Side-chain swaps in a minibinder against a TPP-binding domain protein

The target is a thiamine pyrophosphate enzyme TPP-binding domain-containing protein from Pseudomonadota, possibly one domain of it: MMQRMACFERIRDHRDGAIVVSTYTSAFEWHRVDPDPLNFVSVGAMGQASSHALGLSIGLPDQKIILLDGDGSLLMNLSTLTTIANAAPKNLVHFVAENGTYEANGGHPTPAKGTADLAGLASAAGYLGSHTYEELSQFAVDLPDLLARPGPVFAALKVEAGDAPPLQYDYHWLHHADRRREFREAVKPLLK

The starting minibinder has 64 residues: MFNEIFDNLESFFVNNPGASLGELEALIFFIFIFAGDDVTPEEYERGLKLLKRFEKRYREVEAS

Structure prediction before any mutation:
Amino acid sequence: MMQRMACFERIRDHRDGAIVVSTYTSAFEWHRVDPDPLNFVSVGAMGQASSHALGLSIGLPDQKIILLDGDGSLLMNLSTLTTIANAAPKNLVHFVAENGTYEANGGHPTPAKGTADLAGLASAAGYLGSHTYEELSQFAVDLPDLLARPGPVFAALKVEAGDAPPLQYDYHWLHHADRRREFREAVKPLLK
Amino acid sequence: MFNEIFDNLESFFVNNPGASLGELEALIFFIFIFAGDDVTPEEYERGLKLLKRFEKRYREVEAS
Repeated sequence: MMQRMACFERIRDHRDGAIVVSTYTSAFEWHRVDPDPLNFVSVGAMGQASSHALGLSIGLPDQKIILLDGDGSLLMNLSTLTTIANAAPKNLVHFVAENGTYEANGGHPTPAKGTADLAGLASAAGYLGSHTYEELSQFAVDLPDLLARPGPVFAALKVEAGDAPPLQYDYHWLHHADRRREFREAVKPLLK
Repeated sequence: MFNEIFDNLESFFVNNPGASLGELEALIFFIFIFAGDDVTPEEYERGLKLLKRFEKRYREVEAS
């Protein structure tokens, strides 16, 4: 099992101006690693982060879109895997931090804990590349290629539960209108 | 400002006739949430018209 923060630090090192979509726990941890105005925080209903990332991929086809999803979030909207695969967004890399819990809901076990192969589901849905990483060294070696090749690419990251309890997160910050406003301002220069 | 995004969504619509209505609505609604105060009335109306085109095609596919 890897540490989520260590995975995020590797992703930060190869970001190269990408837009990063994050949600709930991944948003808090990603913002600690790489505070950037091109961070998009997906809020509202759990399970919509992949749909939001797809929308950005379609709307901004010249920008790399990195999605930092959670396994609980993905499982609440698995159908997006087939929609994403059919849309074939070349600029999307879809990371899922897999720890077998709904961290935003107090750490309750997901239905997939210990049995589901999320990367296998993405492959069956038609993603161009699907991977599972359990070791940071292998993830770090592969990461530049994952980000460089045409999407949609899926990577399940087997991670330990976070070091900080979910109750320490400032959910007011997460839902604050500033998150959307700051991102909109950062995107404006990227539009023609 | 958002006309380029709507151009890209229209191209997606043409090139992906099997896309589900629910996923297309989430994509368009997300862009509107995104735009916030920066969307002109003309851009807003364009987005609604594009959504109605998506809904119409989806209903026609479901009826076949």

The target site includes a helical stretch from Q48 to G59, the loop L60 to D62, strand residue F40, helical T83 and A87, and a segment from R180 to K192 that mixes charged and hydrophobic side chains. Every structure and binding effect here is computed, and none is measured. Each mutant is made from the best design so far, the incumbent, and compared with it.

Mutant 1. N16→V replaces a polar loop residue. The starting binder cannot be placed reliably on the target, so its contacts are unknown. Predicted binding stays about level, and the start remains the incumbent. The mutant's placement is also uncertain.

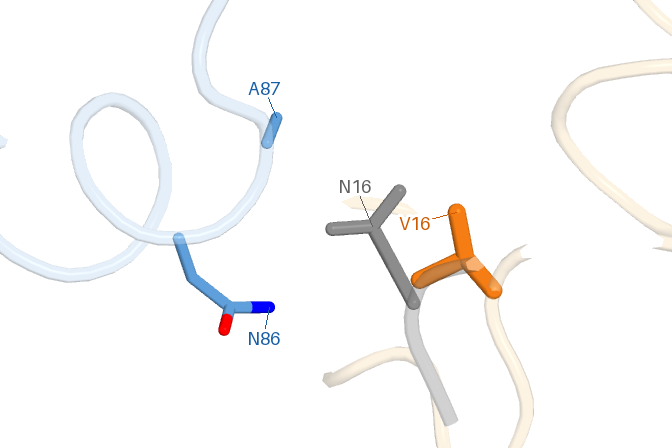
N16→V near target N86 and A87, with the old side chain gray, the new one orange and target residues blue. Here and below, any dashes link polar atoms that lie close in one sampled model; only those that persist from model to model count as bonds in the text.

Mutant 2. E4→K reverses a charge in binder helix 1, and F34→K replaces an aromatic ring in helix 2. Together they are predicted to weaken binding. No dependable pose emerges, and the effects of the two lysines cannot be separated.

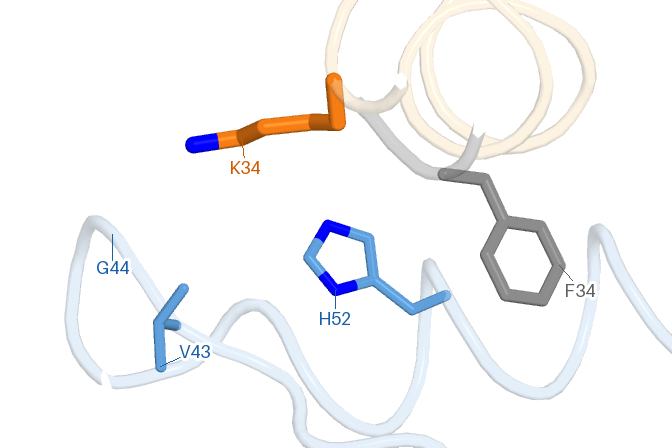
F34→K with target V43, G44 and H52, the old binder overlaid on the new pose.

Mutant 3. F12→I and L27→T put a β-branched residue in each of those helices. The pair is predicted to impair binding. Contacts remain unresolved; either swap could cost hydrophobic surface or helix stability.

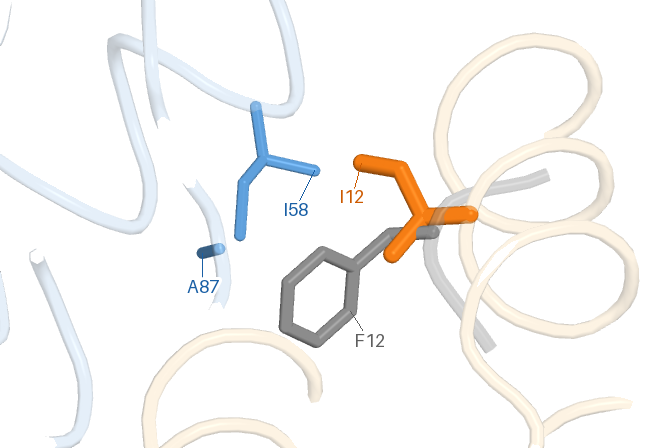
F12→I beside target I58 and A87.

Mutant 4. E23→D shortens an acidic side chain in helix 2 by one carbon. The swap is predicted to leave binding much as it was, and is dropped. The charge survives, but the binder still has no settled position.

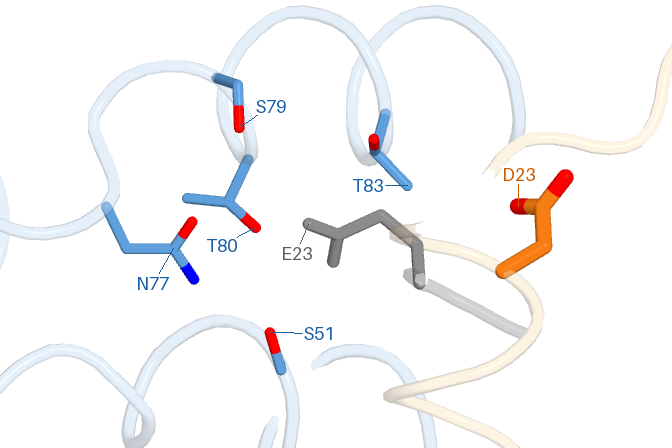
E23→D with target S51, N77, S79, T80 and T83.

Mutant 5. F12→L trades a ring in helix 1 for an aliphatic side chain. Weaker binding is predicted, again without trustworthy contacts. Leucine suits a helix well, so losing the ring is a likelier cause than disturbing the backbone.

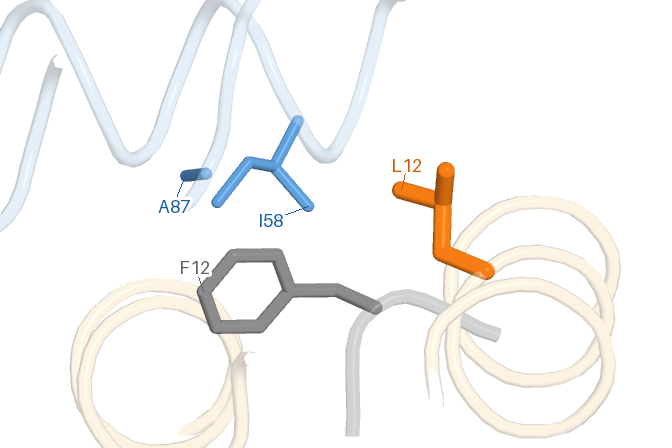
F12→L beside target I58 and A87.

Mutant 6. N16→Q lengthens the loop amide, while E23→T removes a charge from helix 2. Predicted binding hardly moves, and neither swap is kept. Neither new residue touches the target consistently.

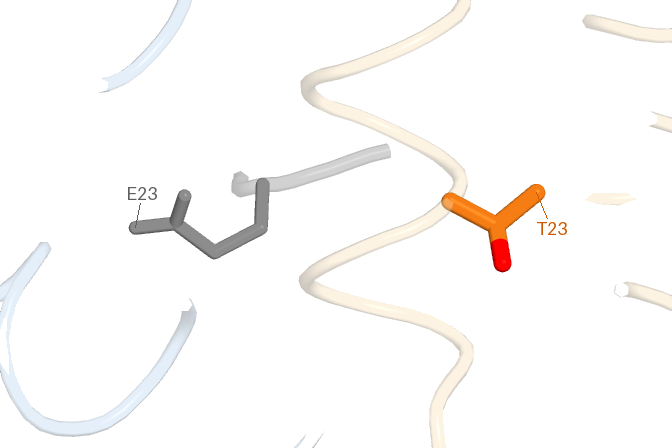
E23→T, the old binder overlaid on the new pose, with no target residue near enough to draw.

Mutant 7. L9→R puts a long cation at a hydrophobic position in helix 1. It is predicted to impair binding, though with some doubt. No reliable contacts explain this, but the position may prefer a nonpolar side chain.

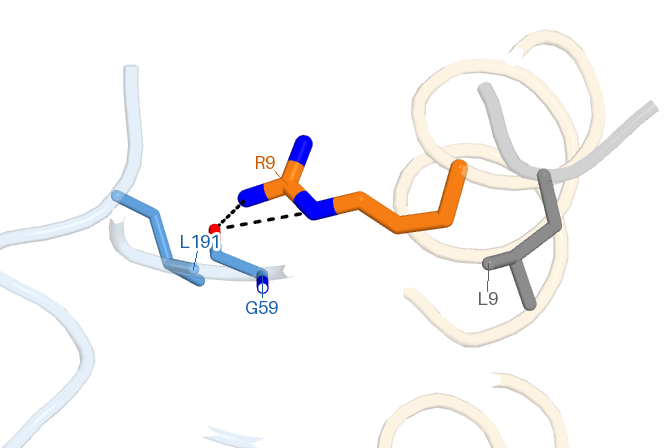
L9→R with target G59 and L191, the old binder overlaid on the new pose.

Mutant 8. L27→Q makes a helix 2 residue polar at similar size. This is predicted to weaken binding. The pose stays uncertain, but a need for hydrophobic character here would fit both this result and mutant 3.

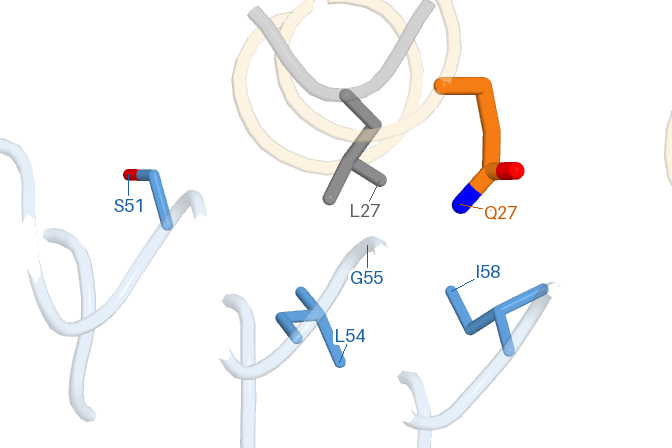
L27→Q with target S51, L54, G55 and I58.

Mutant 9. F12→Y adds a hydroxyl to the helix 1 ring, and D37→P replaces an acid in the loop after helix 2. The pair is predicted to strengthen binding greatly, and this mutant becomes the incumbent. The binder now has a defined pose, with Y12 against target I58 and P37 grazing target R184. Tyrosine may suit a partly exposed hydrophobic edge, and proline may stiffen the loop, but the gain cannot be assigned to either alone.

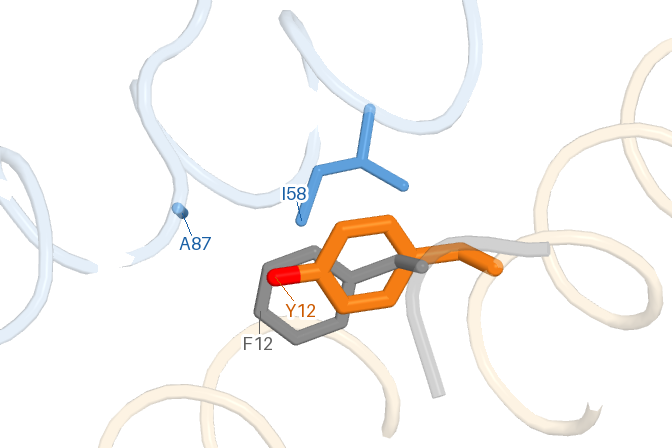
F12→Y beside target I58 and A87.

Mutant 10. N8→K and G22→Y enlarge one residue in each helix. Binder N8 hydrogen-bonds to the backbone of target G59 and lies against G59 and P61, while binder G22 just reaches target T83. The swaps are predicted to impair binding severely, and the defined pose is lost. Lysine may forfeit the hydrogen bond, tyrosine may crowd the interface, or both.

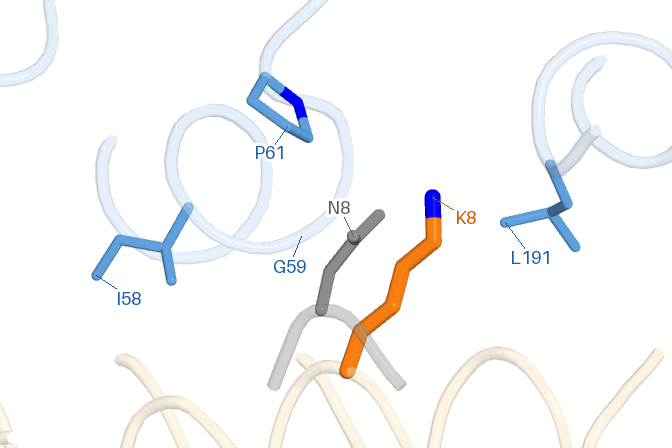
N8→K with target I58, G59, P61 and L191.

Mutant 11. G22→S adds a small side chain where glycine brushes target T83. Binding is predicted to weaken. S22 finds no lasting partner, and binder A26 leaves target L54, although binder P37 gains contact with target A177. Even a little bulk here may shift how helix 2 sits.

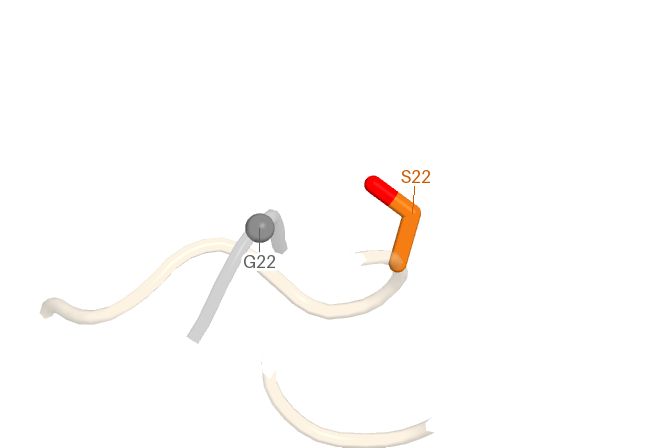
G22→S, the old binder overlaid on the new pose, with no target residue near enough to draw.

Mutant 12. E23→T replaces a glutamate that rests against target T83 and A87 and hydrogen-bonds to N86. The swap is predicted to impair binding. T23 only skims those residues and target I58, while binder F29 and F34 lose their respective contacts with target H52 and V187. Threonine probably lacks the reach, which may have mattered little in the poorly placed starting design.

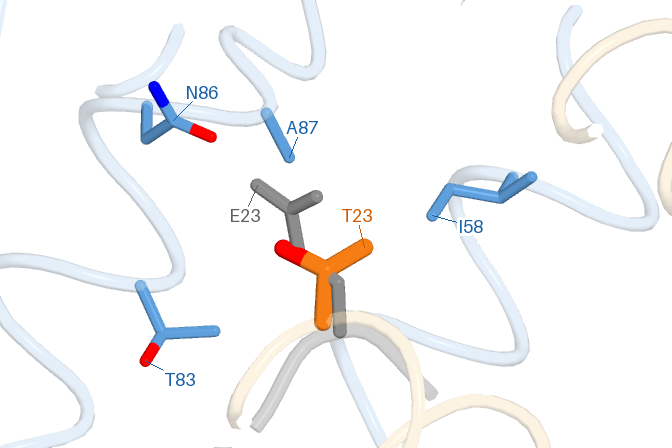
E23→T with target I58, T83, N86 and A87.

Mutant 13. Y12→M exchanges the ring lying on target I58 for a flexible thioether. A large loss of binding is predicted, and the binder can no longer be placed reliably. P37 is still present, so it is not sufficient alone. Together with mutants 3 and 5, this suggests that position 12 needs an aromatic face.

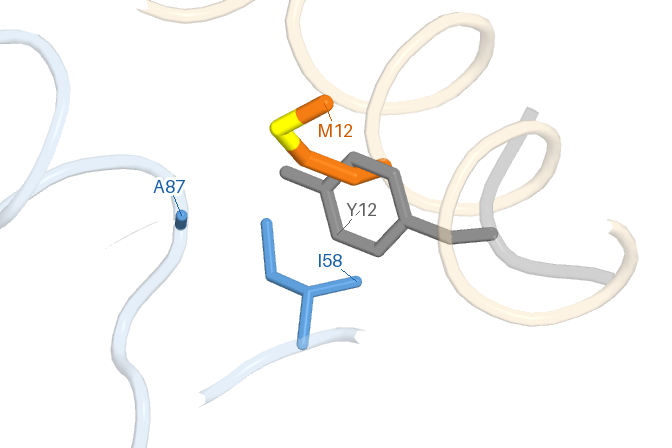
Y12→M beside target I58 and A87.

Mutant 14. F32→K replaces a helix 2 ring that makes only glancing contact with target R180. It is predicted to improve binding substantially and is carried forward. K32 has no consistent target contact. Binder E4 gains packing with target L191, binder F29 trades target Q48 for F40, and binder F34 loses target V187. These shifts do not clearly explain the gain; lysine may simply suit an exposed position better than phenylalanine.

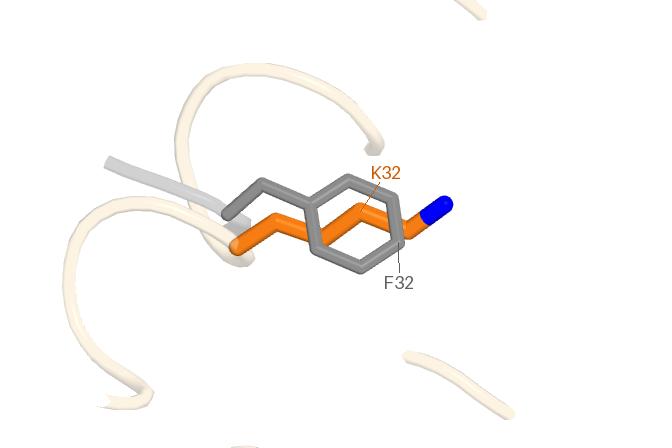
F32→K, with no target residue near enough to draw.

Mutant 15. L9→T shrinks a side chain that covers target I58 and G59. D38→R reverses a loop charge that forms a salt bridge with target R184 but also sits near E185. The pair is predicted to make little difference to binding, so the incumbent stands. T9 keeps only light contact, and R38 loses the bridge and approaches the like-charged target R181. Binder F29 moves from target F40 to Q48 and S51, and binder I33 gains target L56, which may offset those losses.

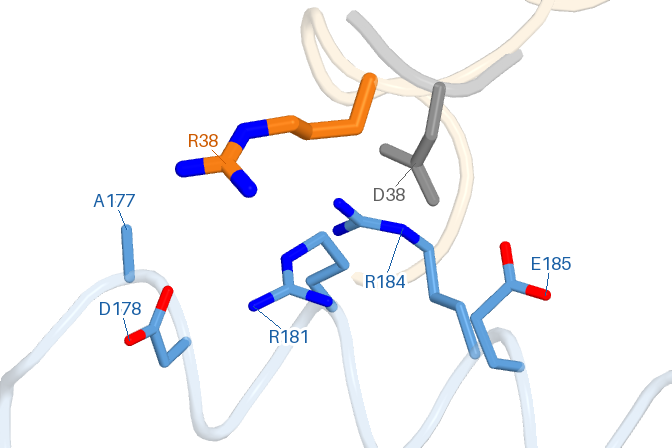
D38→R with target A177, D178, R181, R184 and E185.

Mutant 16. E23→S shortens a glutamate that, in this incumbent, only brushes target T83 and A87. The swap is predicted to weaken binding. Serine keeps the same faint contacts and binder Y12 gains target A87, so the contacts do not account for the loss. Glutamate's charge or greater helix propensity may matter as well as its reach.

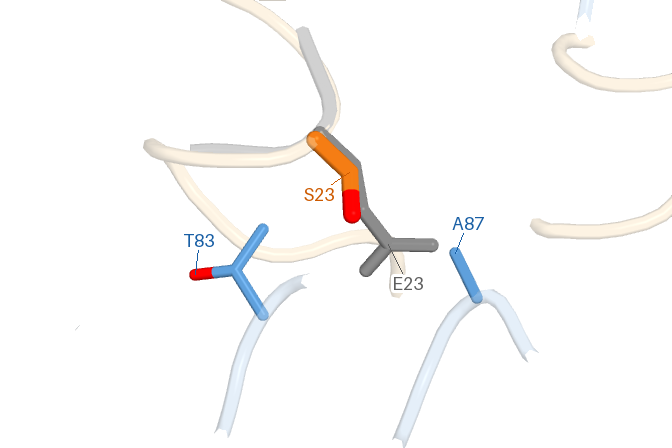
E23→S beside target T83 and A87.

Mutant 17. F30→A removes a helix 2 ring that presses on target G55, L56, G59 and L60. This is predicted to strengthen binding, and the mutant becomes the incumbent. A30 touches only G55. Binder I5 now meets target G59, binder E25 hydrogen-bonds to target S51, and binder F29 trades target F40 for Q48, while binder E4 loses its packing with target L191. A methyl group opposite the target's glycine probably lets the helices settle together more closely.

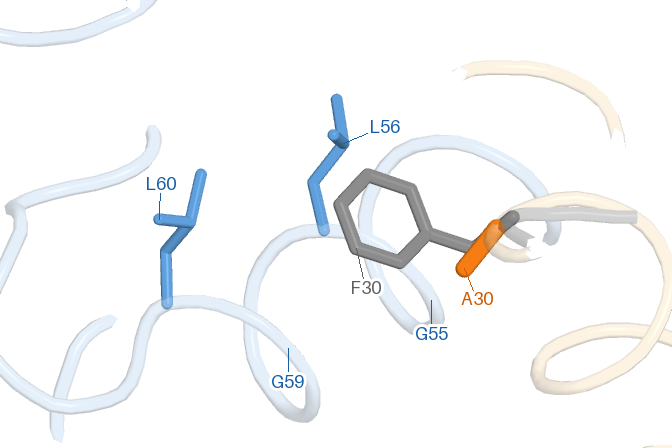
F30→A with target G55, L56, G59 and L60.

Mutant 18. E4→V removes a helix 1 acid that hydrogen-bonds to the backbone of target K192 but lies near the acidic D62. Predicted binding is essentially unchanged, and the swap is dropped. V4 makes no persistent contact, so the lost bond and the relieved repulsion may cancel.

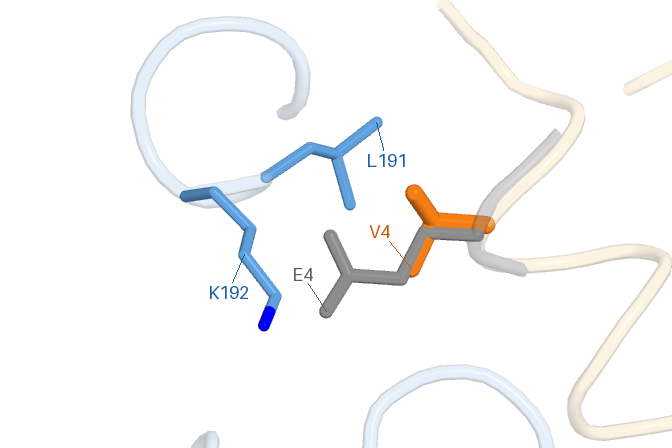
E4→V beside target L191 and K192.

The best design is mutant 17, which carries F12→Y, F30→A, F32→K and D37→P. It has a confidently modelled interface and is predicted to bind far better than the start.

Its sequence is: MFNEIFDNLESYFVNNPGASLGELEALIFAIKIFAGPDVTPEEYERGLKLLKRFEKRYREVEAS

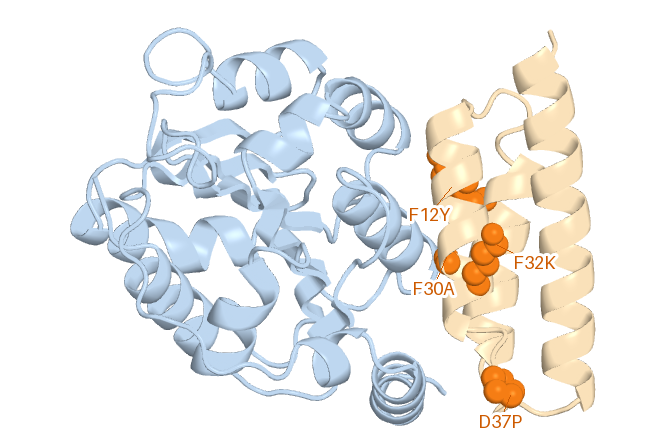
The final complex, target pale blue and binder pale orange, with side chains that differ from the start as orange spheres.

The predictions favor two binder helices that present a largely hydrophobic face. Binder L9, Y12 and L27 gather around target I58, with an aromatic ring preferred at 12. Binder A26 and A30 fit against target L54 and G55, and F29 covers target Q48, S51 and H52. Binder I33 and F34 both span target L56 and F183, while F2 and I5 reach target L191. Polar links run from binder N8 to the target G59 backbone, from E25 to target S51, and from D38 to target R184. Many of these roles rest on the modelled structure, without a single swap to test them.

Around that face, the predictions favor glycine at 22, glutamate at 23 and lysine over phenylalanine at 32; proline at 37 is supported only alongside Y12. They argue against a non-aromatic residue at 12, added bulk at 22, short hydroxyl side chains at 23, a polar residue at 27 and probably arginine at 9. Opposite target G55 they favor alanine over a large ring, even though the ring itself touches more of the target.